Designing a minibinder against a nucleoside 2-deoxyribosyltransferase

The binder covered a mostly helical, arginine-rich surface on a nucleoside 2-deoxyribosyltransferase from a marine sediment metagenome. Every structure and outcome here reflects how a predictive model saw the interface, and none was measured in a lab.

Target sequence: MNIYLAGRFSTGHRLRVIRRQLEDLGHVVTSTWLDESSSLSFEKLTDDERRRFAARDLVDVRRSQILALDLLLPPSRGGCEVEFGFALSSPRYKTTYIVGAPRNIFHFLAAKTFGTWEELICHVKKQTLQRQQ

Starting minibinder, 89 residues: SEALAEYLINNVDKDDVLKLFQASLPIFKQFAKGGYVSPEKVLQLEVFIDMYDDANKKGKNTDDLIRDTVDLIFELIGEYIRSKAARNQ

Predicted starting complex, target first:
């Protein structure tokens, strides 16, 4: 399964660990933003670079069957919320998960909410085994 | 759009598929300038084409990228047709 990990930029170190765990289970993590240097701050980018990064992140979401949104920290600029909304509106169905507490009415449209990343990984692992019968 | 993607995957050289995708991009850029299609979707098309080029150069499997790129091209064609019909009223 292709999985997009969404979250505020400061959660990148946690989500790279999660990426490795999902990859060990045979999944593909499409989130290119996890490989970006912290030196690529919003304030230092040109508008064309901002547009290109936004489009790339949305392409990564389009390629996924699952979007998992990290809400364990308060939102920052809200880019991950846009990605969540993009996944919900996709003409091809995408399963949306949340890790953490829902904070607005749109978060209640997620297919499932988990208290921890461990719970989400366990859930995904169980579904993979059941599909294999 | 699925039929075209499968044809390209099975019957067309990967370098020629890239040329076809690259040739489409300036057409859709002109449509976006005219207000017929979403400029952000045209930028997504450009990103897909760049991903395809990179995957092809590295000898990686390109089948899903072809499917996704063709799908987006058909979305853009649909936007153009709808926008043109609305302006003719």
């Amino acid at each position: 399964m292709n999985i997009y990990l969404a979250g505020r930029f400061s959660t990148g170190h946690r989500l790279r660990v999660i990426r490795r765990q999902l990859e060990d289970l045979g999944h593909v993590v499409t989130s290119t933003w996890l490989d970006e240097s912290s030196s690529l701050s919003f304030e230092k980018l040109t508008d064309d670079e901002r547009r290109r990064f936004a489009a790339r992140d949305l392409v990564d979401v389009r390629r996924s069957q699952i979007l998992a949104l990290d809400l364990l920290l308060p939102p920052s600029r809200g880019g991950c919320e846009v990605e969540f909304g993009f996944a919900l509106s996709s003409p091809r169905y995408k399963t949306t998960y949340i890790v953490g507490a829902p904070r607005n009415i749109f978060h209640f449209l997620a297919a499932k909410t988990f208290g921890t990343w461990e719970e989400l990984i366990c859930h995904v692992k169980k579904q993979t085994l059941q599909r294999q019968q | 759009s699925e039929a075209l993607a499968e044809y390209l995957i099975n019957n067309v050289d990967k370098d020629d598929v890239l040329k076809l995708f690259q040739a489409s991009l300036p057409i859709f850029k002109q449509f976006a300038k005219g207000g017929y299609v979403s400029p952000e979707k045209v930028l997504q098309l450009e990103v897909f084409i760049d991903m395809y080029d990179d995957a092809n150069k590295k000898g990686k499997n390109t089948d899903d990228l072809i499917r996704d790129t063709v799908d987006l091209i058909f979305e853009l064609i649909g936007e153009y047709i709808r926008s043109k019909a609305a302006r003719n009223q």

At the start, the binder's third helix laid L43, Q44, V47, F48 and M51 along the target from R51 to R63. Salt bridges joined binder D50 to target R52 and, from the fourth helix, binder D68 and D71 to target R92 and binder E75 to target R62. Each trial made substitutions in the best binder so far, called the parent, and was compared with it.

Trial 1 changed Q to L at position 44 and ranked far worse. In the parent, this third-helix glutamine rested against target A55 and V59. Leucine looks like a natural partner for those nonpolar residues, yet the model could not place the variant reliably. The glutamine's polar tip may have mattered more than its contacts suggested.

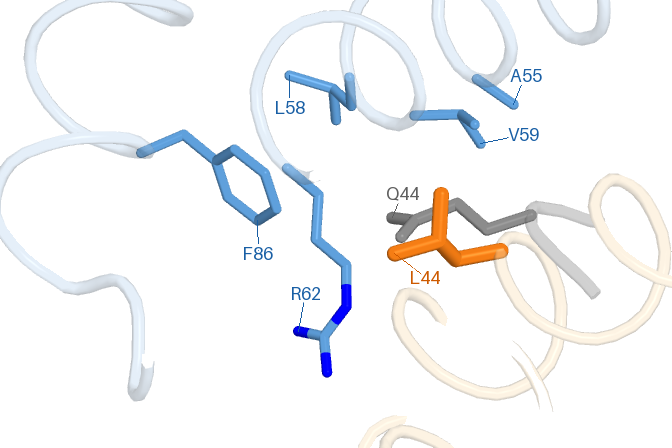
Q to L at position 44, with the old side chain in gray, the new one in orange, and target A55, L58, V59, R62 and F86 in blue. Each close-up shows one of several predicted models, with close polar atoms joined by dashes; the description keeps to bonds found in a majority of the models.

Trial 2, Q to W at position 44, was much less likely to bind, by the model. No dependable binding arrangement emerged. A large, rigid indole may have been hard to fit where glutamine had met target A55 and V59.

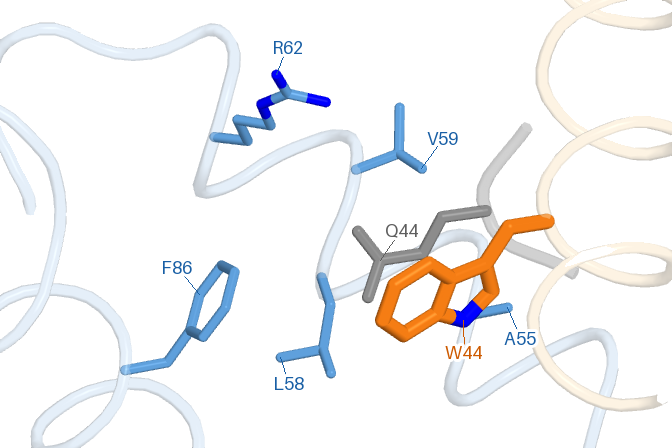
Q to W at position 44, beside target A55, L58, V59, R62 and F86.

In trial 3, L to E at position 65 was inferior by the score. This fourth-helix leucine only grazed target R63, and although glutamate could in principle pair with an arginine, the variant's placement was uncertain. So light a contact does not explain the loss, and the leucine may have been supporting the binder's own fold.

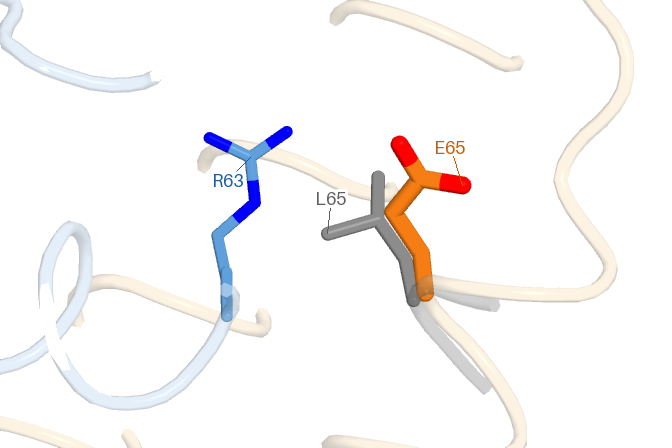
L to E at position 65, with target R63.

Trial 4 substituted Q to N at position 44, and the result was expected to be a much weaker binder. Asparagine keeps the amide but is one methylene shorter. With no reliable complex to inspect, a reasonable inference is that the parent's reach across target A55 and V59 mattered along with its polarity.

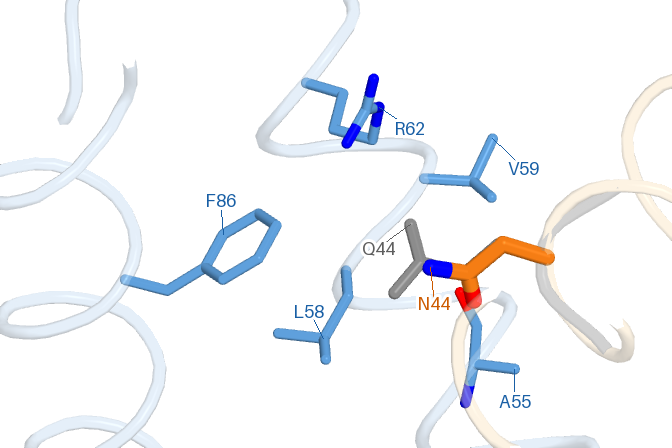
Q to N at position 44, overlaid on the parent's pose near target A55, L58, V59, R62 and F86.

Trial 5 combined E to Y at position 46 with L to Q at position 65 and ranked far worse. Both sites were peripheral, with binder E46 brushing target R52 and binder L65 brushing target R63. The model found no convincing way to dock the variant. It had lost an acid near a basic surface as well as a nonpolar side chain, and this trial could not separate the two effects.

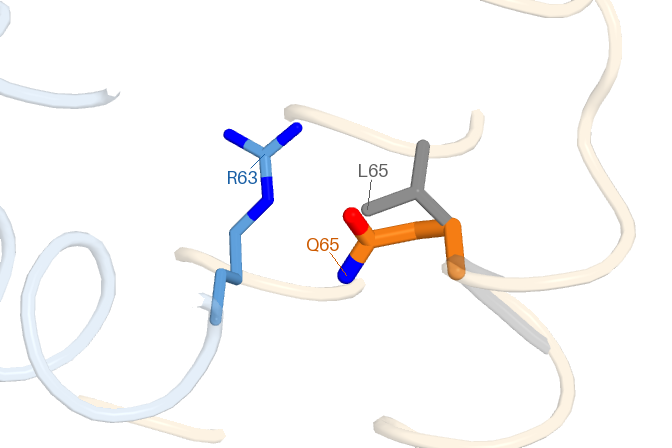
L to Q at position 65, overlaid on the parent's pose with target R63.

Trial 6, Q to Y at position 44, ranked about level with the parent and was not kept. Tyrosine retained the packing against target A55 and V59 and added L58. Binder D68 switched its salt bridge from target R92 to R63, while binder D71 gained one with target R62. Position 44 may accept a long side chain ending in a polar group, which would distinguish glutamine and tyrosine from leucine, the short asparagine and the broad tryptophan.

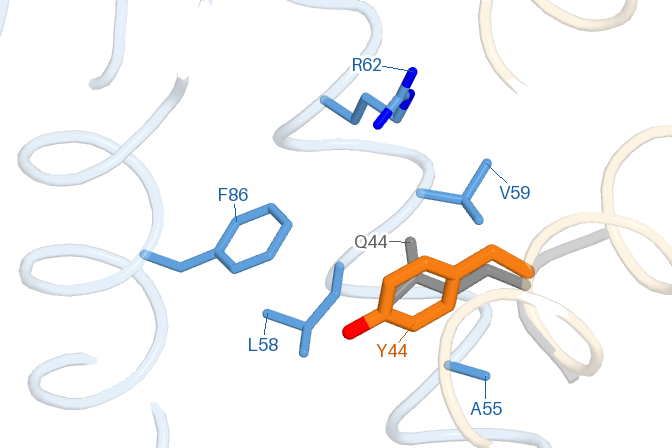
Q to Y at position 44, among target A55, L58, V59, R62 and F86.

With V to Q at position 47, trial 7 was far inferior by the score. The valine had sat in the middle of the interface against target R52, R56 and V59, and the variant had no trustworthy placement. Arginine has a hydrocarbon stem beneath its charge, so a compact nonpolar residue probably suited this spot better than a flexible amide.

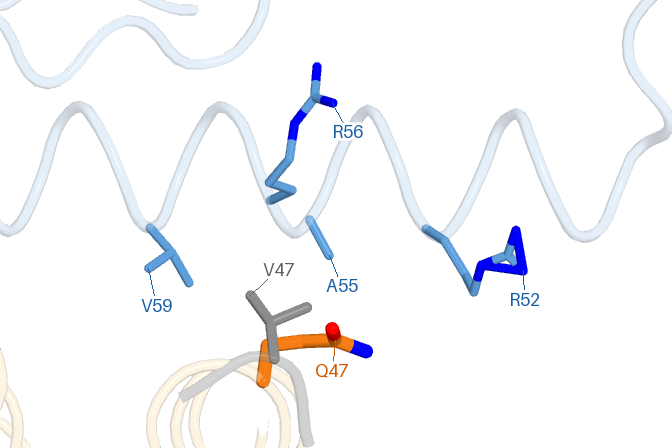
V to Q at position 47, with target R52, A55, R56 and V59.

Trial 8 paired D to E at position 50 with D to G at position 71 and was about as likely to bind as the parent, by the model. Binder E50 preserved the salt bridge to target R52, whereas G71 gave up the one to target R92 and made no lasting contact. Either that bridge was dispensable or the substitutions offset each other. Neither was carried forward.

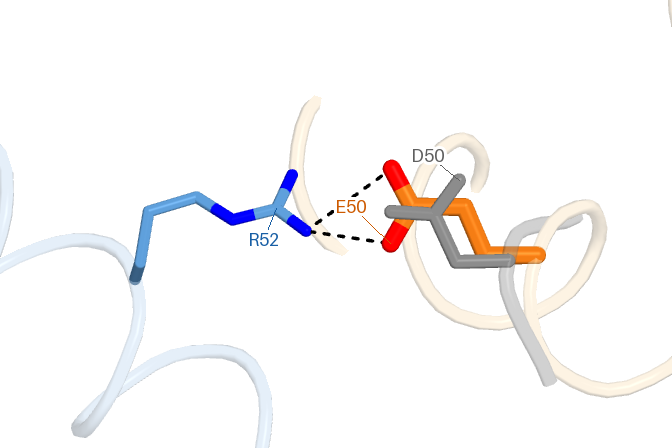
D to E at position 50, with target R52.

Trial 9 changed M to E at position 51 and ranked worse. The methionine, on the third helix, had lain against target V59 and R63, and its replacement left the binding arrangement unresolved. Glutamate might attract the arginine, but it offers less nonpolar surface and could have been repelled by nearby target D60.

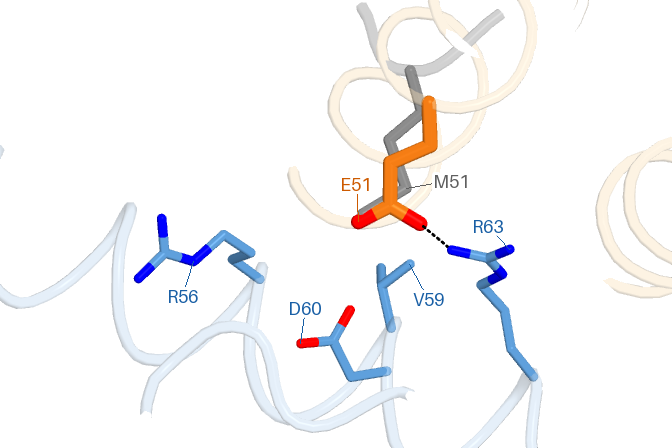
M to E at position 51, near target R56, V59, D60 and R63.

Trial 10 changed M to Y at position 51 and was expected to be a much stronger binder. Tyrosine kept the packing against target V59 and R63 and added hydrogen bonds to target T32 and D60. Its ring apparently did the methionine's job while its hydroxyl reached polar partners that methionine had left unused. This design became the parent.

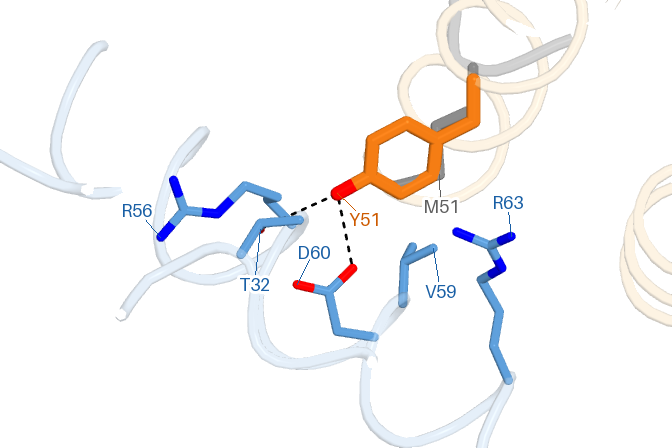
M to Y at position 51, near target T32, R56, V59, D60 and R63.

In trial 11, E to R at position 75 made the design much less likely to bind, by the model. The glutamate's salt bridge to target R62 disappeared, and the new arginine leaned on target P91 in a loop. That contact was probably poor compensation for turning a complementary charge into another positive one beside a basic surface.

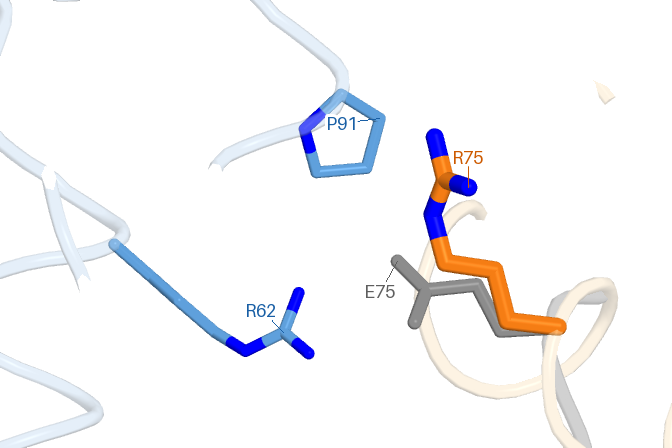
E to R at position 75, with target R62 and P91.

Trial 12 introduced L to D at position 43 and V to S at position 47, and was far inferior by the score. Binder L43 had covered target R51, R52 and A55, while binder V47 covered target R52, A55, R56 and V59. The variant could not be positioned with confidence. Lost nonpolar packing is the likely cause, even with an acid offered to the arginines, though each substitution's share is unknown.

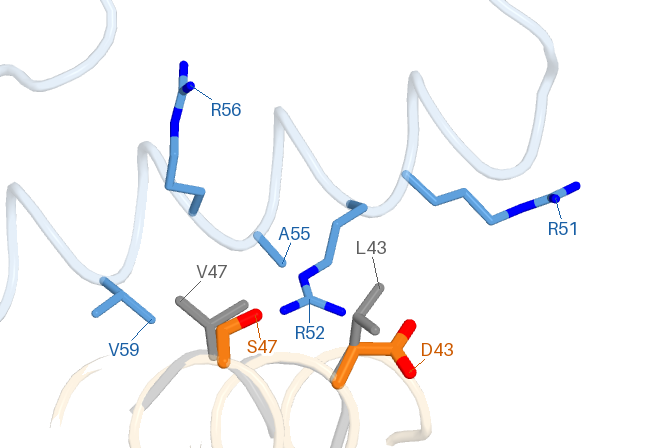
L to D at position 43 and V to S at position 47, overlaid on the parent's pose with target R51, R52, A55, R56 and V59.

Trial 13, D to F at position 68, ranked better. In this parent the aspartate made only glancing contact with target R63. Phenylalanine packed against that arginine, while binder F48 lost its own contact with it. An aromatic face can lie along an arginine's stem or flat charged group, which may have been worth more than a loosely placed acid. F68 joined Y51 in the parent.

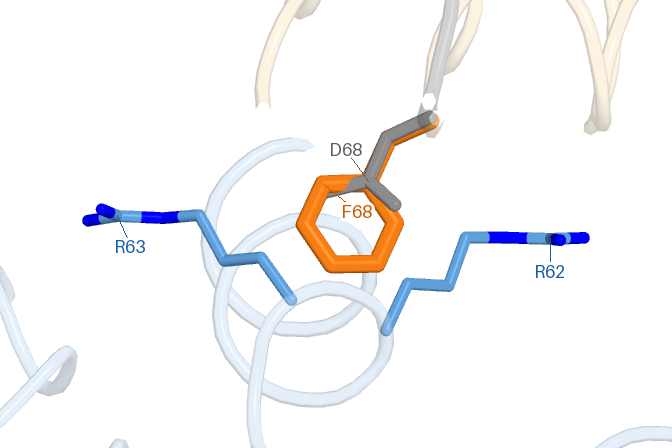
D to F at position 68, with target R62 and R63.

After Y to K at position 51, the design in trial 14 was expected to be a far weaker binder. The parent's tyrosine lay against target V59 and R63 and hydrogen-bonded to D60. Lysine might have paired with that aspartate, but no reliable complex was predicted. Since both charges had now fared poorly here, the site seemed to prefer an uncharged residue that packs well.

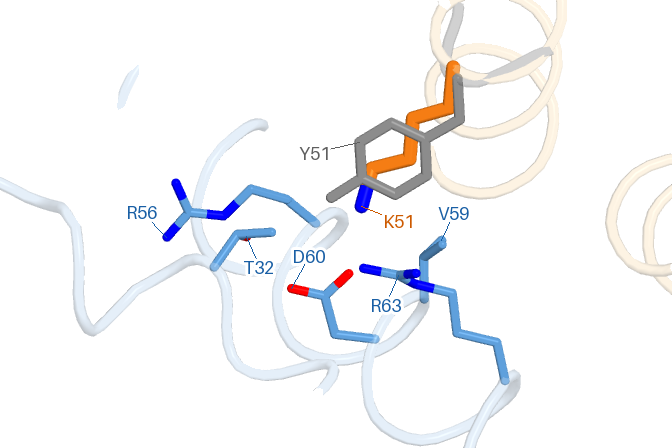
Y to K at position 51, overlaid on the parent's pose with target T32, R56, V59, D60 and R63.

Trial 15 made the substitution E to Y at position 46 alone, and it ranked far worse. The variant's placement was uncertain, which the glutamate's faint contact with target R52 does little to explain. Longer-range attraction or a role within the binder is possible. In this parent, the substitution was harmful without the change at position 65 that accompanied it in trial 5.

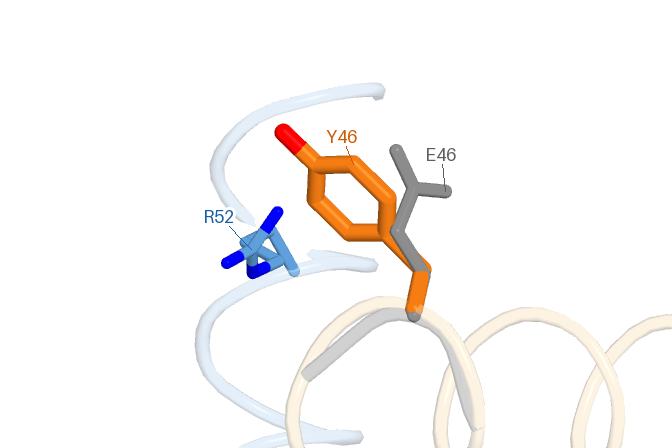
E to Y at position 46, overlaid on the parent's pose with target R52.

Trial 16, Q to E at position 30, was roughly equal by the score. This second-helix position had no persistent target contact with either side chain, so the added negative charge was presumably too remote to help. The parent stayed as it was.

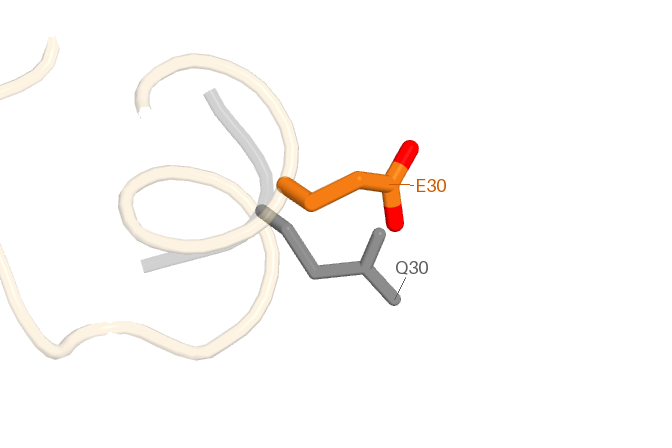
Q to E at position 30, with no target residue near enough to draw.

Trial 17 changed E to I at position 2 and left the ranking essentially unchanged. The parent's glutamate, on the first helix, formed a salt bridge with target R92, while isoleucine made no sustained contact. As in trial 8, a bridge to this loop arginine was lost at little apparent cost. The substitution was not retained.

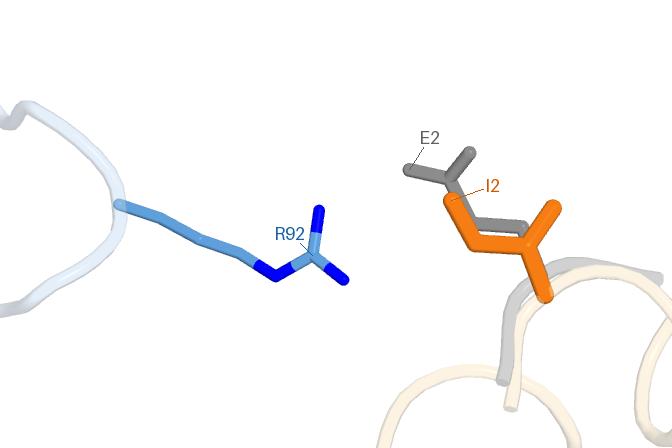
E to I at position 2, with target R92.

Trial 18 combined Q to I at position 44 with D to Q at position 50 and was much less likely to bind, by the model. By now binder Q44 hydrogen-bonded to target R62 as well as touching A55 and V59, and binder D50 still paired with target R52. Isoleucine cannot make that hydrogen bond, nor glutamine that salt bridge. Either loss, or both, could explain why the variant found no settled position.

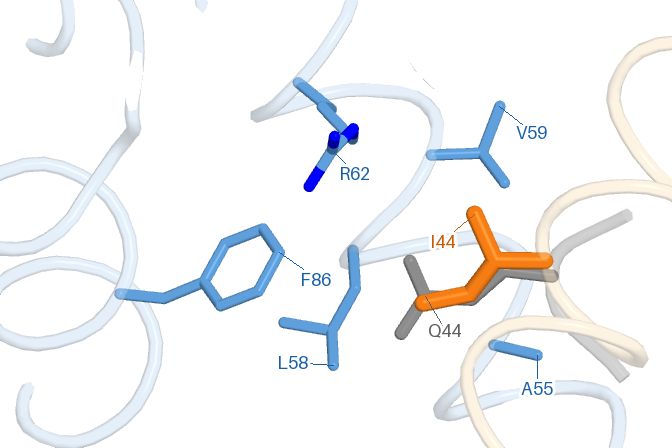
Q to I at position 44, beside target A55, L58, V59, R62 and F86.

Trial 19 combined E to D at position 2 with F to M at position 48 and was superior by the score. Binder D2 kept the salt bridge to target R92. M48 held the phenylalanine's contacts with target V59 and R62 and also reached R63. Nearby, binder Q44 gained contact with target L58, and binder V47 lost contact with target A55. Flexible methionine may have fitted between the arginines more easily, but neither substitution was tested alone. Both were kept.

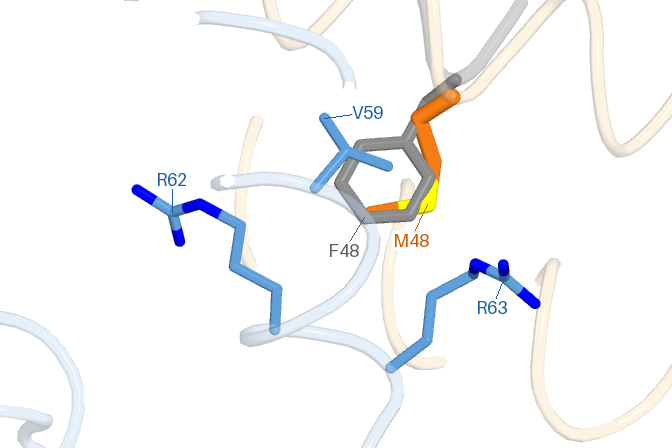
F to M at position 48, with target V59, R62 and R63.

The design from trial 19 was the best overall and ranked far better than the start, with a confidently predicted interface. It carried E to D at position 2, F to M at position 48, M to Y at position 51 and D to F at position 68.

Final sequence: SDALAEYLINNVDKDDVLKLFQASLPIFKQFAKGGYVSPEKVLQLEVMIDYYDDANKKGKNTDDLIRFTVDLIFELIGEYIRSKAARNQ

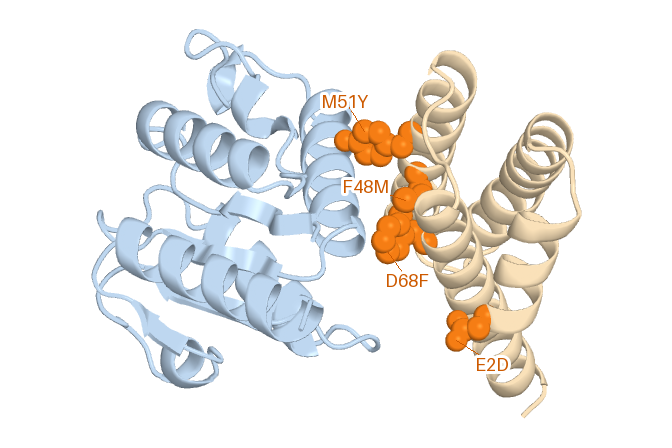
The final complex, with the target in pale blue, the binder in pale orange and side chains that differ from the start as orange spheres.

The predictions favored a binder whose third helix covered target A55, L58, V59 and the surrounding arginines with uncharged side chains. That meant nonpolar L43, V47 and M48, and a long, polar-tipped residue at position 44, where tyrosine matched glutamine. Tyrosine at binder position 51 gave the largest gain, combining packing with hydrogen bonds to target T32 and D60. From the fourth helix, phenylalanine at position 68 was preferred over aspartate against target R63.

Around that core, the predictions favored an acid at binder position 75 facing target R62, and retained aspartate or glutamate at position 50 as a partner for target R52. Individual bridges to target R92 seemed to matter less. They disfavored a charge at binder position 51, arginine at 75, polar replacements in the L43 and V47 patch, and leucine, tryptophan or asparagine at 44. They also favored leaving binder E46 and L65 in place, despite how little either touched the target.